# Mutating a minibinder against a DUF3284 domain-containing protein

Target, from Lactobacillus: MRADTLTYRYVYQSPQNKLYQTLLDQQLKYFKYHDANITSLHEGDEISTNLKTKIRNLDSATTIKVTKIVPNKEFQLETHQPGDHNITQTFKFDKNVNGKNELVYSEQTNIKTVRGQSYFFLTALLYKFFYNRGMKKKLQYLDKIALGVA

Starting binder: SLDKEEKDAQSDLRAKQLVRLIMILDEQGKIEEAMQVTEQLIEDHPEDKKILEKIYKDLEEELEEQKAKQ

The predicted pose of the binder on its target:
Amino acid sequence: MRADTLTYRYVYQSPQNKLYQTLLDQQLKYFKYHDANITSLHEGDEISTNLKTKIRNLDSATTIKVTKIVPNKEFQLETHQPGDHNITQTFKFDKNVNGKNELVYSEQTNIKTVRGQSYFFLTALLYKFFYNRGMKKKLQYLDKIALGVA
Amino acid sequence: SLDKEEKDAQSDLRAKQLVRLIMILDEQGKIEEAMQVTEQLIEDHPEDKKILEKIYKDLEEELEEQKAKQ
């Protein structure tokens, strides 16, 4: 089980341009929550978020940057975490091998190998938060908004 | 200003960020801090307590090994 790449594939029903715009609208809401001066998303837009911990001396500064916007085809974010670690979130709109409209969401990290059982359980927990915490439900909700049903 | 779906998504993202922070802290040898972040996750996600306690125990053993070498 690997923690460095997590991928979820979703076959969507709405028009591609509508779902893409719905995704960006939701991401804009998130960016605005952290920086009210952001009124639309552009490549290079960056916010600082607080990764709240009880550890007063811990550098918990986290930034999230819009790294790629390809209209109706791709949206990418890069999160920078303490210790020179990063997470790249990519949304790609394409057709799958069966010719169906598919949104491919991935999370990629540069976390190096950590030995021991703690790494295994931490990876299992990442899988749980990624796959079992309703990723399908979240994407279905966006698809319904894009269809005008939600 | 955020609805329930957006708040749940932020909570899930934060949880993943904290898990990755534990990994980073452990890699850096900052085991006590990794344990403290694990405790924070237990508070935030008590439904995951079983697996988080296993992580905490593994970190605790690692800390004891580190102290024994000093």

All structures and binding outcomes here are computed rather than measured.

## Q to R at position 36

Problem: The starting binder is the first template, the design a variant must beat. Its Q36, in helix 2, rests against target I55. What does R do there?

Solution: The prediction puts the two about level, so the template stays. R36 keeps the contact, probably because either side chain offers a nonpolar stem.

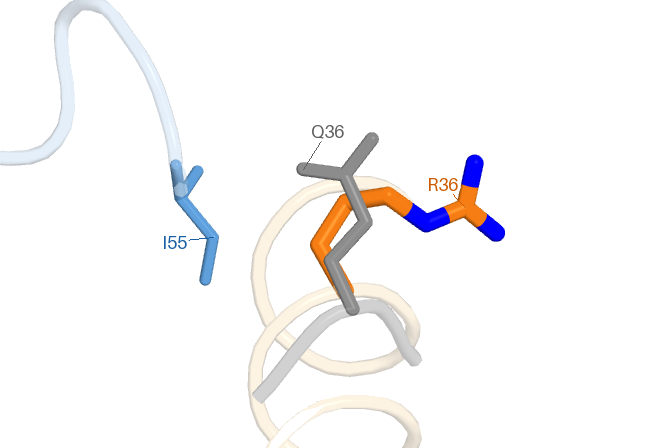
Q to R at position 36 beside target I55, with the old side chain gray, the new one orange and the target blue. Each close-up shows one of several predicted models, with close polar atoms joined by dashes; some don't hold up in repeat predictions, and the text doesn't count them.

## L to V at position 2, A to K at position 15

Problem: In binder helix 1, L2 has no lasting target contact and A15 meets target F129. How do V and K fare?

Solution: This variant comes out behind in the prediction. V2 grazes target Y141 and K15 still meets F129, but binder E47 and D48 lose their salt bridges to target R133. The added positive charge may disturb them, though neither mutation is tested alone.

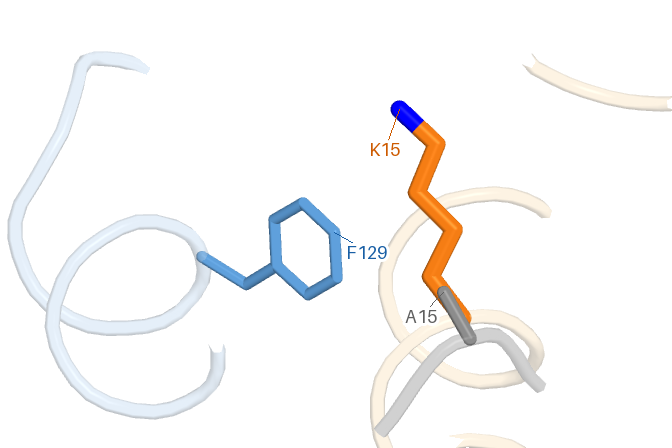
A to K at position 15, near target F129.

## V to F at position 19

Problem: V19, in binder helix 1, nestles among target L122, L125, L126 and F129. What happens with F?

Solution: The variant falls behind in the prediction and cannot be placed reliably on the target. The ring is probably too large for a space that valine already fills.

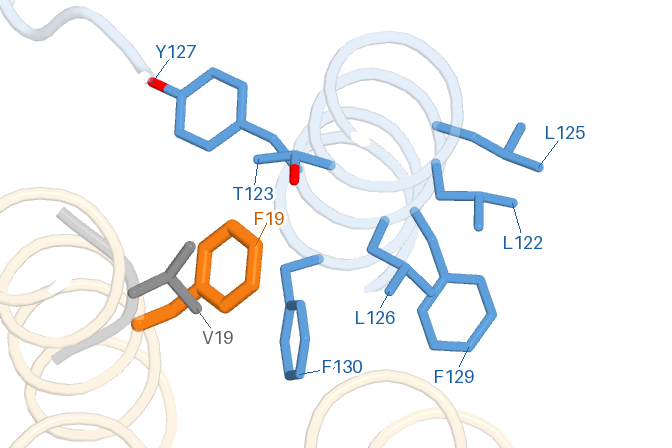
V to F at position 19, among target L122, L125, L126 and F129.

## Q to L at position 10, A to V at position 15

Problem: In binder helix 1, Q10 brushes target Y30 and Y33, while A15 meets F129. How do L and V compare?

Solution: They come out far behind in the prediction, with no dependable binding arrangement. Branched valine suits helices less than alanine and may crowd F129, but L10 could equally be responsible.

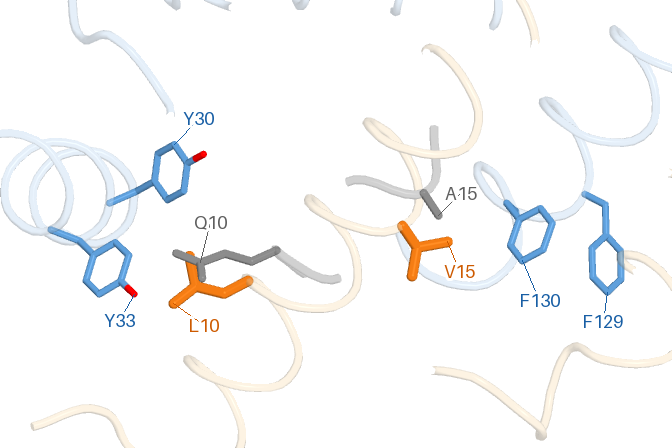
Q to L at position 10 and A to V at position 15, with target Y30, Y33 and F129.

## D to Q at position 48

Problem: D48, in the binder loop before helix 3, touches target L125 and K128 and forms salt bridges with K128 and R133. What follows from Q?

Solution: The variant comes out far ahead in the prediction and becomes the template. Q48 lies against target L126 and F129, and the binder repositions, its E5 pairing with target K144 and its E6 hydrogen bonding to Y141. A neutral amide likely tolerates this hydrophobic patch better than a carboxylate, allowing a better overall fit.

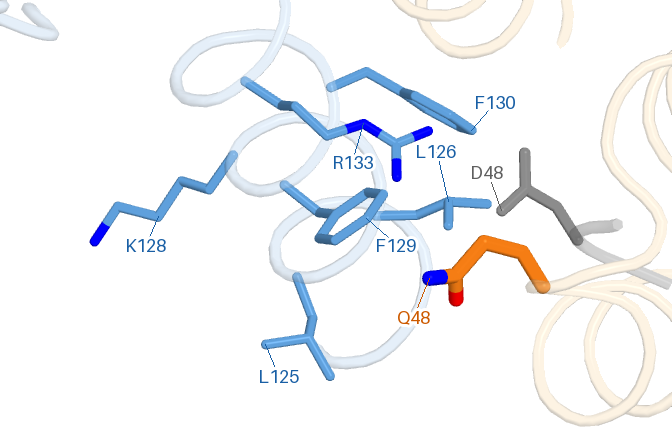
D to Q at position 48, with target L126, K128, F129 and R133.

## E to Y at position 6, E to K at position 33

Problem: Binder E6, in helix 1, hydrogen bonds to target Y141, and E33, in helix 2, touches target L58. What do Y and K bring?

Solution: Little changes in the prediction, and the template stands. Y6 touches Y141 without the hydrogen bond, while K33 keeps L58 and bonds to the backbone of target R56.

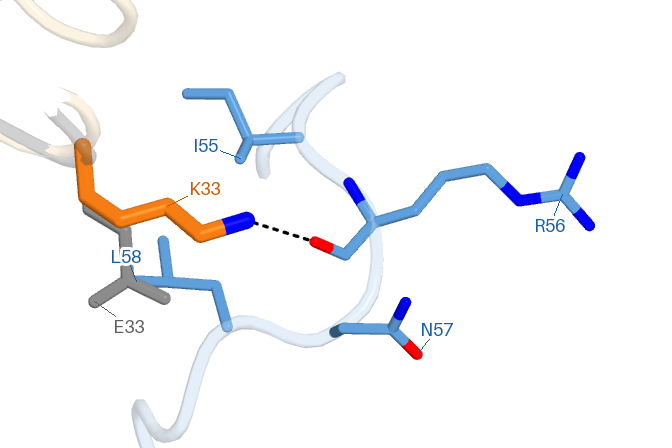
E to K at position 33, near target R56 and L58.

## I to F at position 55

Problem: Binder I55, in helix 3, sits against target Y119, L122 and T123. How does F fare?

Solution: It lands far behind in the prediction, and the binder's placement becomes uncertain. A broad, rigid ring probably cannot fit against this target helix.

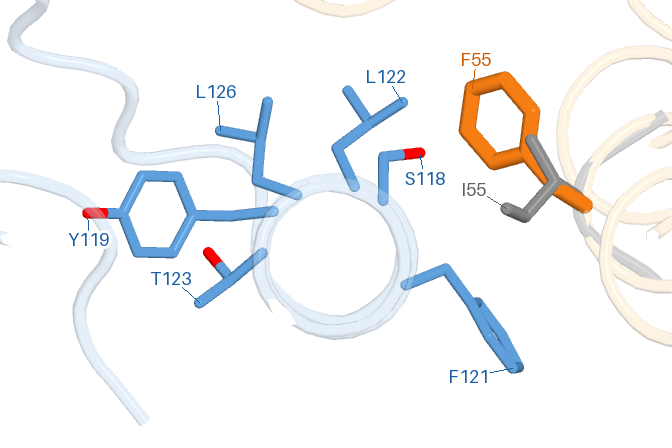
I to F at position 55, beside target Y119, L122 and T123.

## E to K at position 27, V to F at position 37

Problem: Binder E27, in helix 1, hydrogen bonds to target H85, and V37, in helix 2, touches target I55. What comes of K and F?

Solution: The pair comes out behind in the prediction. K27 only skims target K112, while F37 reaches L51, K52, T53 and L58. The binder moves, and its E5 loses the salt bridge to target K144. Either the ring's bulk or repulsion between the lysines could be the cause.

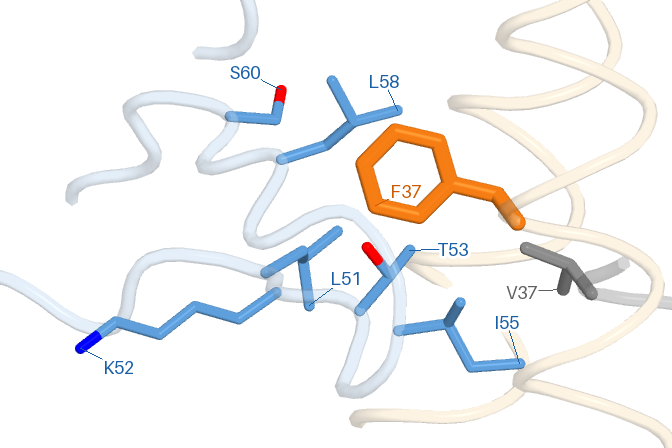
V to F at position 37, with target L51, K52, T53 and L58.

## E to K at position 33

Problem: Binder E33 touches target L58. What does K do on its own?

Solution: It roughly ties with the template in the prediction and is not kept. The backbone bond to target R56 reappears, but seems to add little.

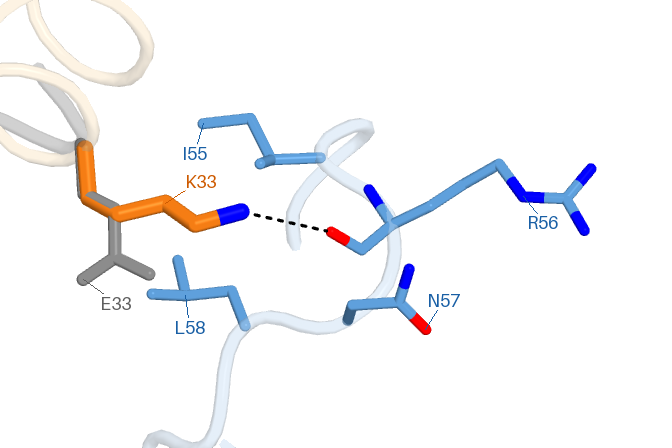
E to K at position 33 alone, near target R56 and L58.

## I to K at positions 51 and 55

Problem: In binder helix 3, I51 touches target L122 and L126, and I55 touches Y119, L122 and T123. How does K at both compare?

Solution: This variant comes out ahead in the prediction and becomes the template. K51 keeps both leucine contacts, K55 hydrogen bonds to T123, and binder M23 gains target Y127. Flexible lysines can plausibly cover nonpolar surface while their tips reach water or polar partners. Neither mutation can be credited separately.

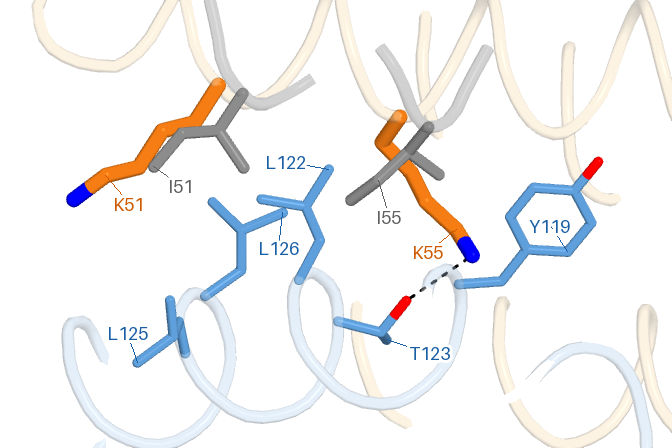
I to K at positions 51 and 55, with target L122, T123 and L126.

## E to A at position 27

Problem: Binder E27 hydrogen bonds to target H85. What is the effect of A?

Solution: The prediction hardly moves, and the template stays. A27 has no persistent target contact, which suggests the bond is dispensable.

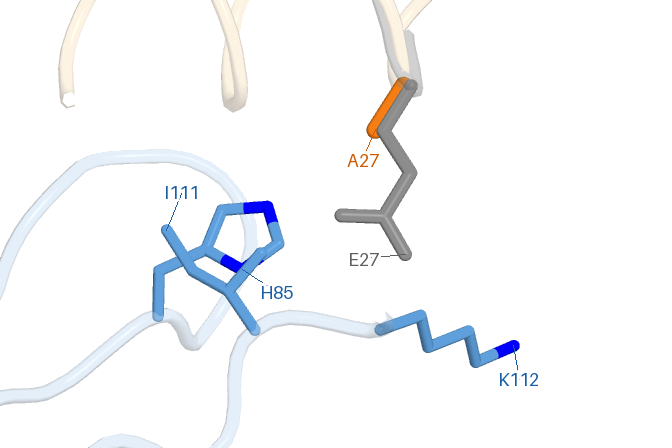
E to A at position 27, near target H85.

## E to D at position 27

Problem: How does the shorter D compare with binder E27 as a partner for target H85?

Solution: The two finish about even in the prediction, so E remains. D27 touches H85 and preserves the hydrogen bond, apparently without advantage.

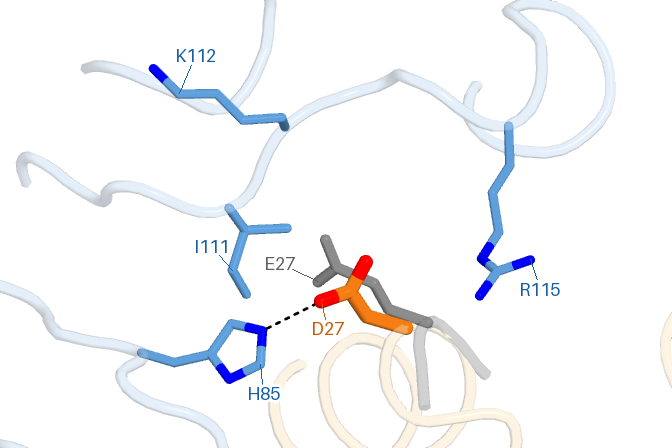
E to D at position 27, near target H85.

## A to E at position 9

Problem: A9, in binder helix 1, lies against target K137 and K138. What does E do?

Solution: In the prediction, it comes out behind. E9 touches both lysines and bonds to the K138 backbone, but forms no salt bridge, and distant binder E62 loses target Y119. The larger side chain may disturb a close fit between helices.

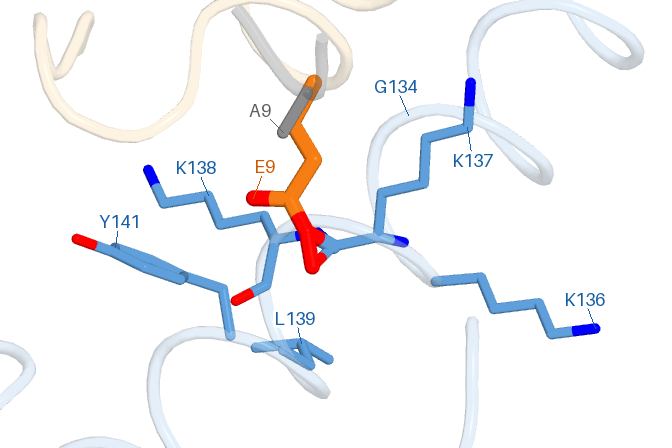
A to E at position 9, beside target K137 and K138.

## L to M at position 2, K to L at position 54

Problem: Binder L2 now touches target Y141 and A150, and binder K54, in helix 3, touches L122. How do M and L fare?

Solution: The prediction shows about a draw, leaving the template in place. M2 adds target I145, while L54 only grazes L122. The effects may be small or may cancel.

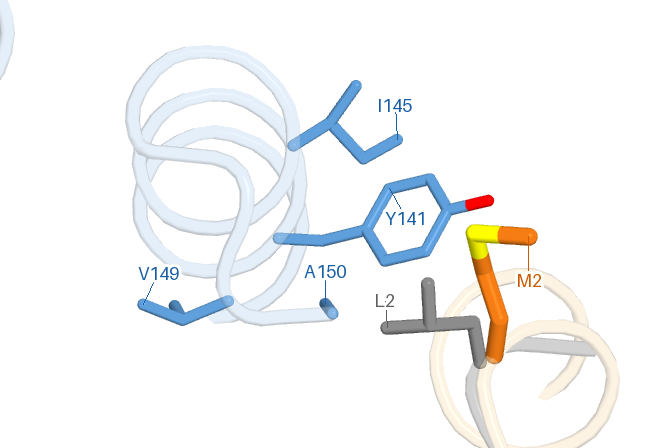
L to M at position 2, with target Y141, I145 and A150.

## R to E at position 20

Problem: R20, in binder helix 1, hydrogen bonds to target Q81, T109 and the N86 backbone, and lies against I87, I111 and Y127. What happens with E?

Solution: The variant drops far behind in the prediction, and no convincing complex emerges. Shorter glutamate cannot donate those hydrogen bonds, and nearby target E107 probably repels it.

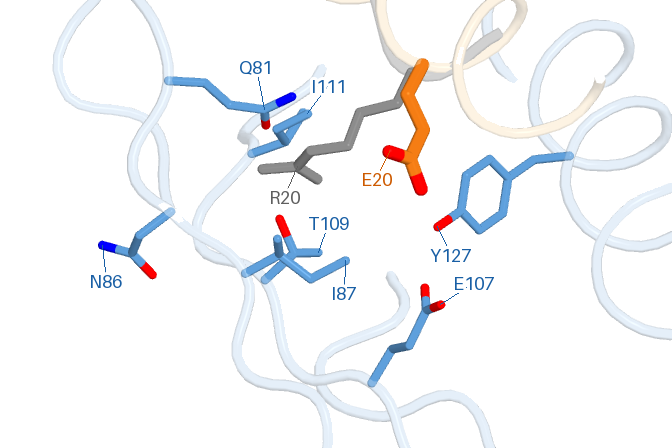
R to E at position 20, overlaid on the template's pose, with target Q81, N86, E107 and T109.

## E to L at position 6, E to D at position 61

Problem: Binder E6 hydrogen bonds to target Y141, and E61, in helix 3, brushes Y119. What do L and D change?

Solution: Variant and template run about level in the prediction, so neither mutation is kept. L6 still touches Y141, and D61 makes no regular contact. As with Y6, the hydrogen bond looks optional.

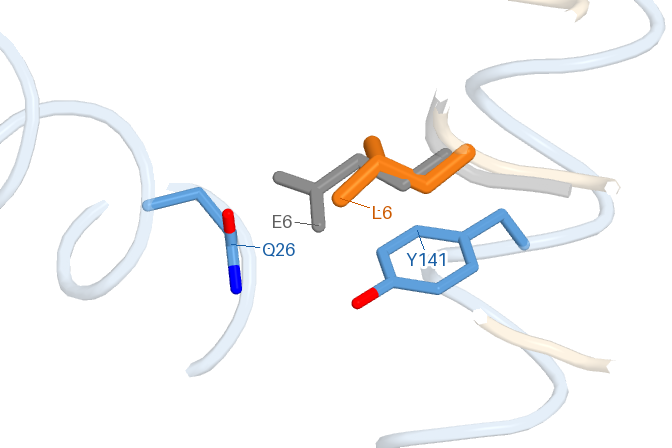
E to L at position 6, beside target Y141.

## E to M at position 43

Problem: E43, in binder helix 2, forms a salt bridge with target K54. How does M compare?

Solution: The predicted result is essentially unchanged, and the template stays. M43 has no lasting target contact, so the bridge probably contributes little.

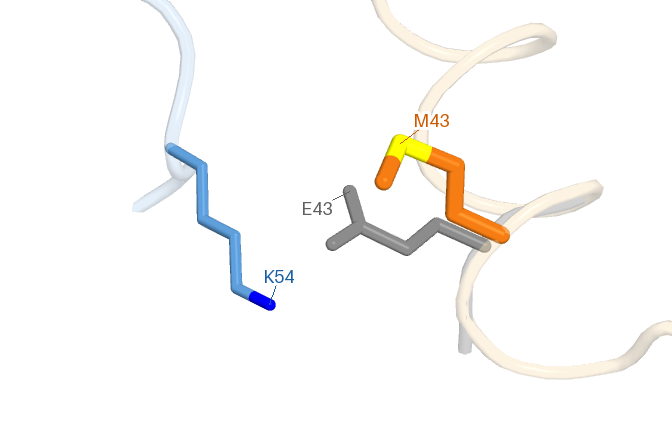
E to M at position 43, near target K54.

## What this target wants

The best design carries D to Q at position 48 and I to K at positions 51 and 55. It comes out far ahead of the start in the prediction, with a confidently modelled interface.

Final binder: SLDKEEKDAQSDLRAKQLVRLIMILDEQGKIEEAMQVTEQLIEDHPEQKKKLEKKYKDLEEELEEQKAKQ

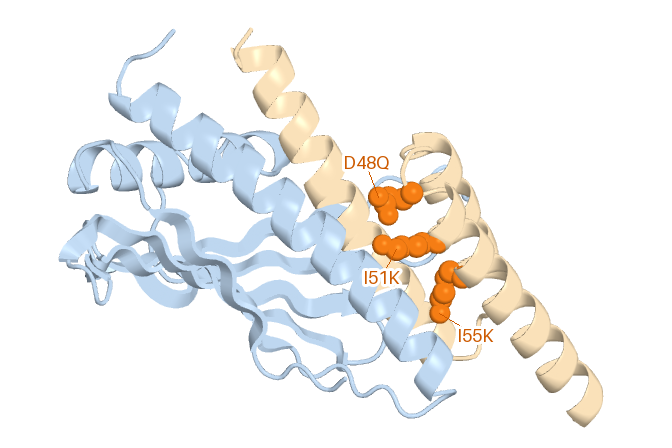
The final complex, with the target pale blue, the binder pale orange and the mutated side chains as orange spheres.

The predictions favor an interface built on binder helix 1: R20 donating hydrogen bonds to the target's strands, a compact hydrophobic V19 against target L126, Y127 and F130, and small A9 against K137 and K138. Alanine also looks safest at position 15, though it was never changed alone. Further along the binder, they favor neutral Q48 beside target F129 and F130, and flexible lysines together at 51 and 55 along L122, T123 and L126.

They disfavor phenylalanine at binder positions 19 and 55, glutamate at 9 and 20, and aspartate at 48. Positions 6, 33, 36 and 43 tolerate the changes tried, as 27 does A or D, with no predicted gain.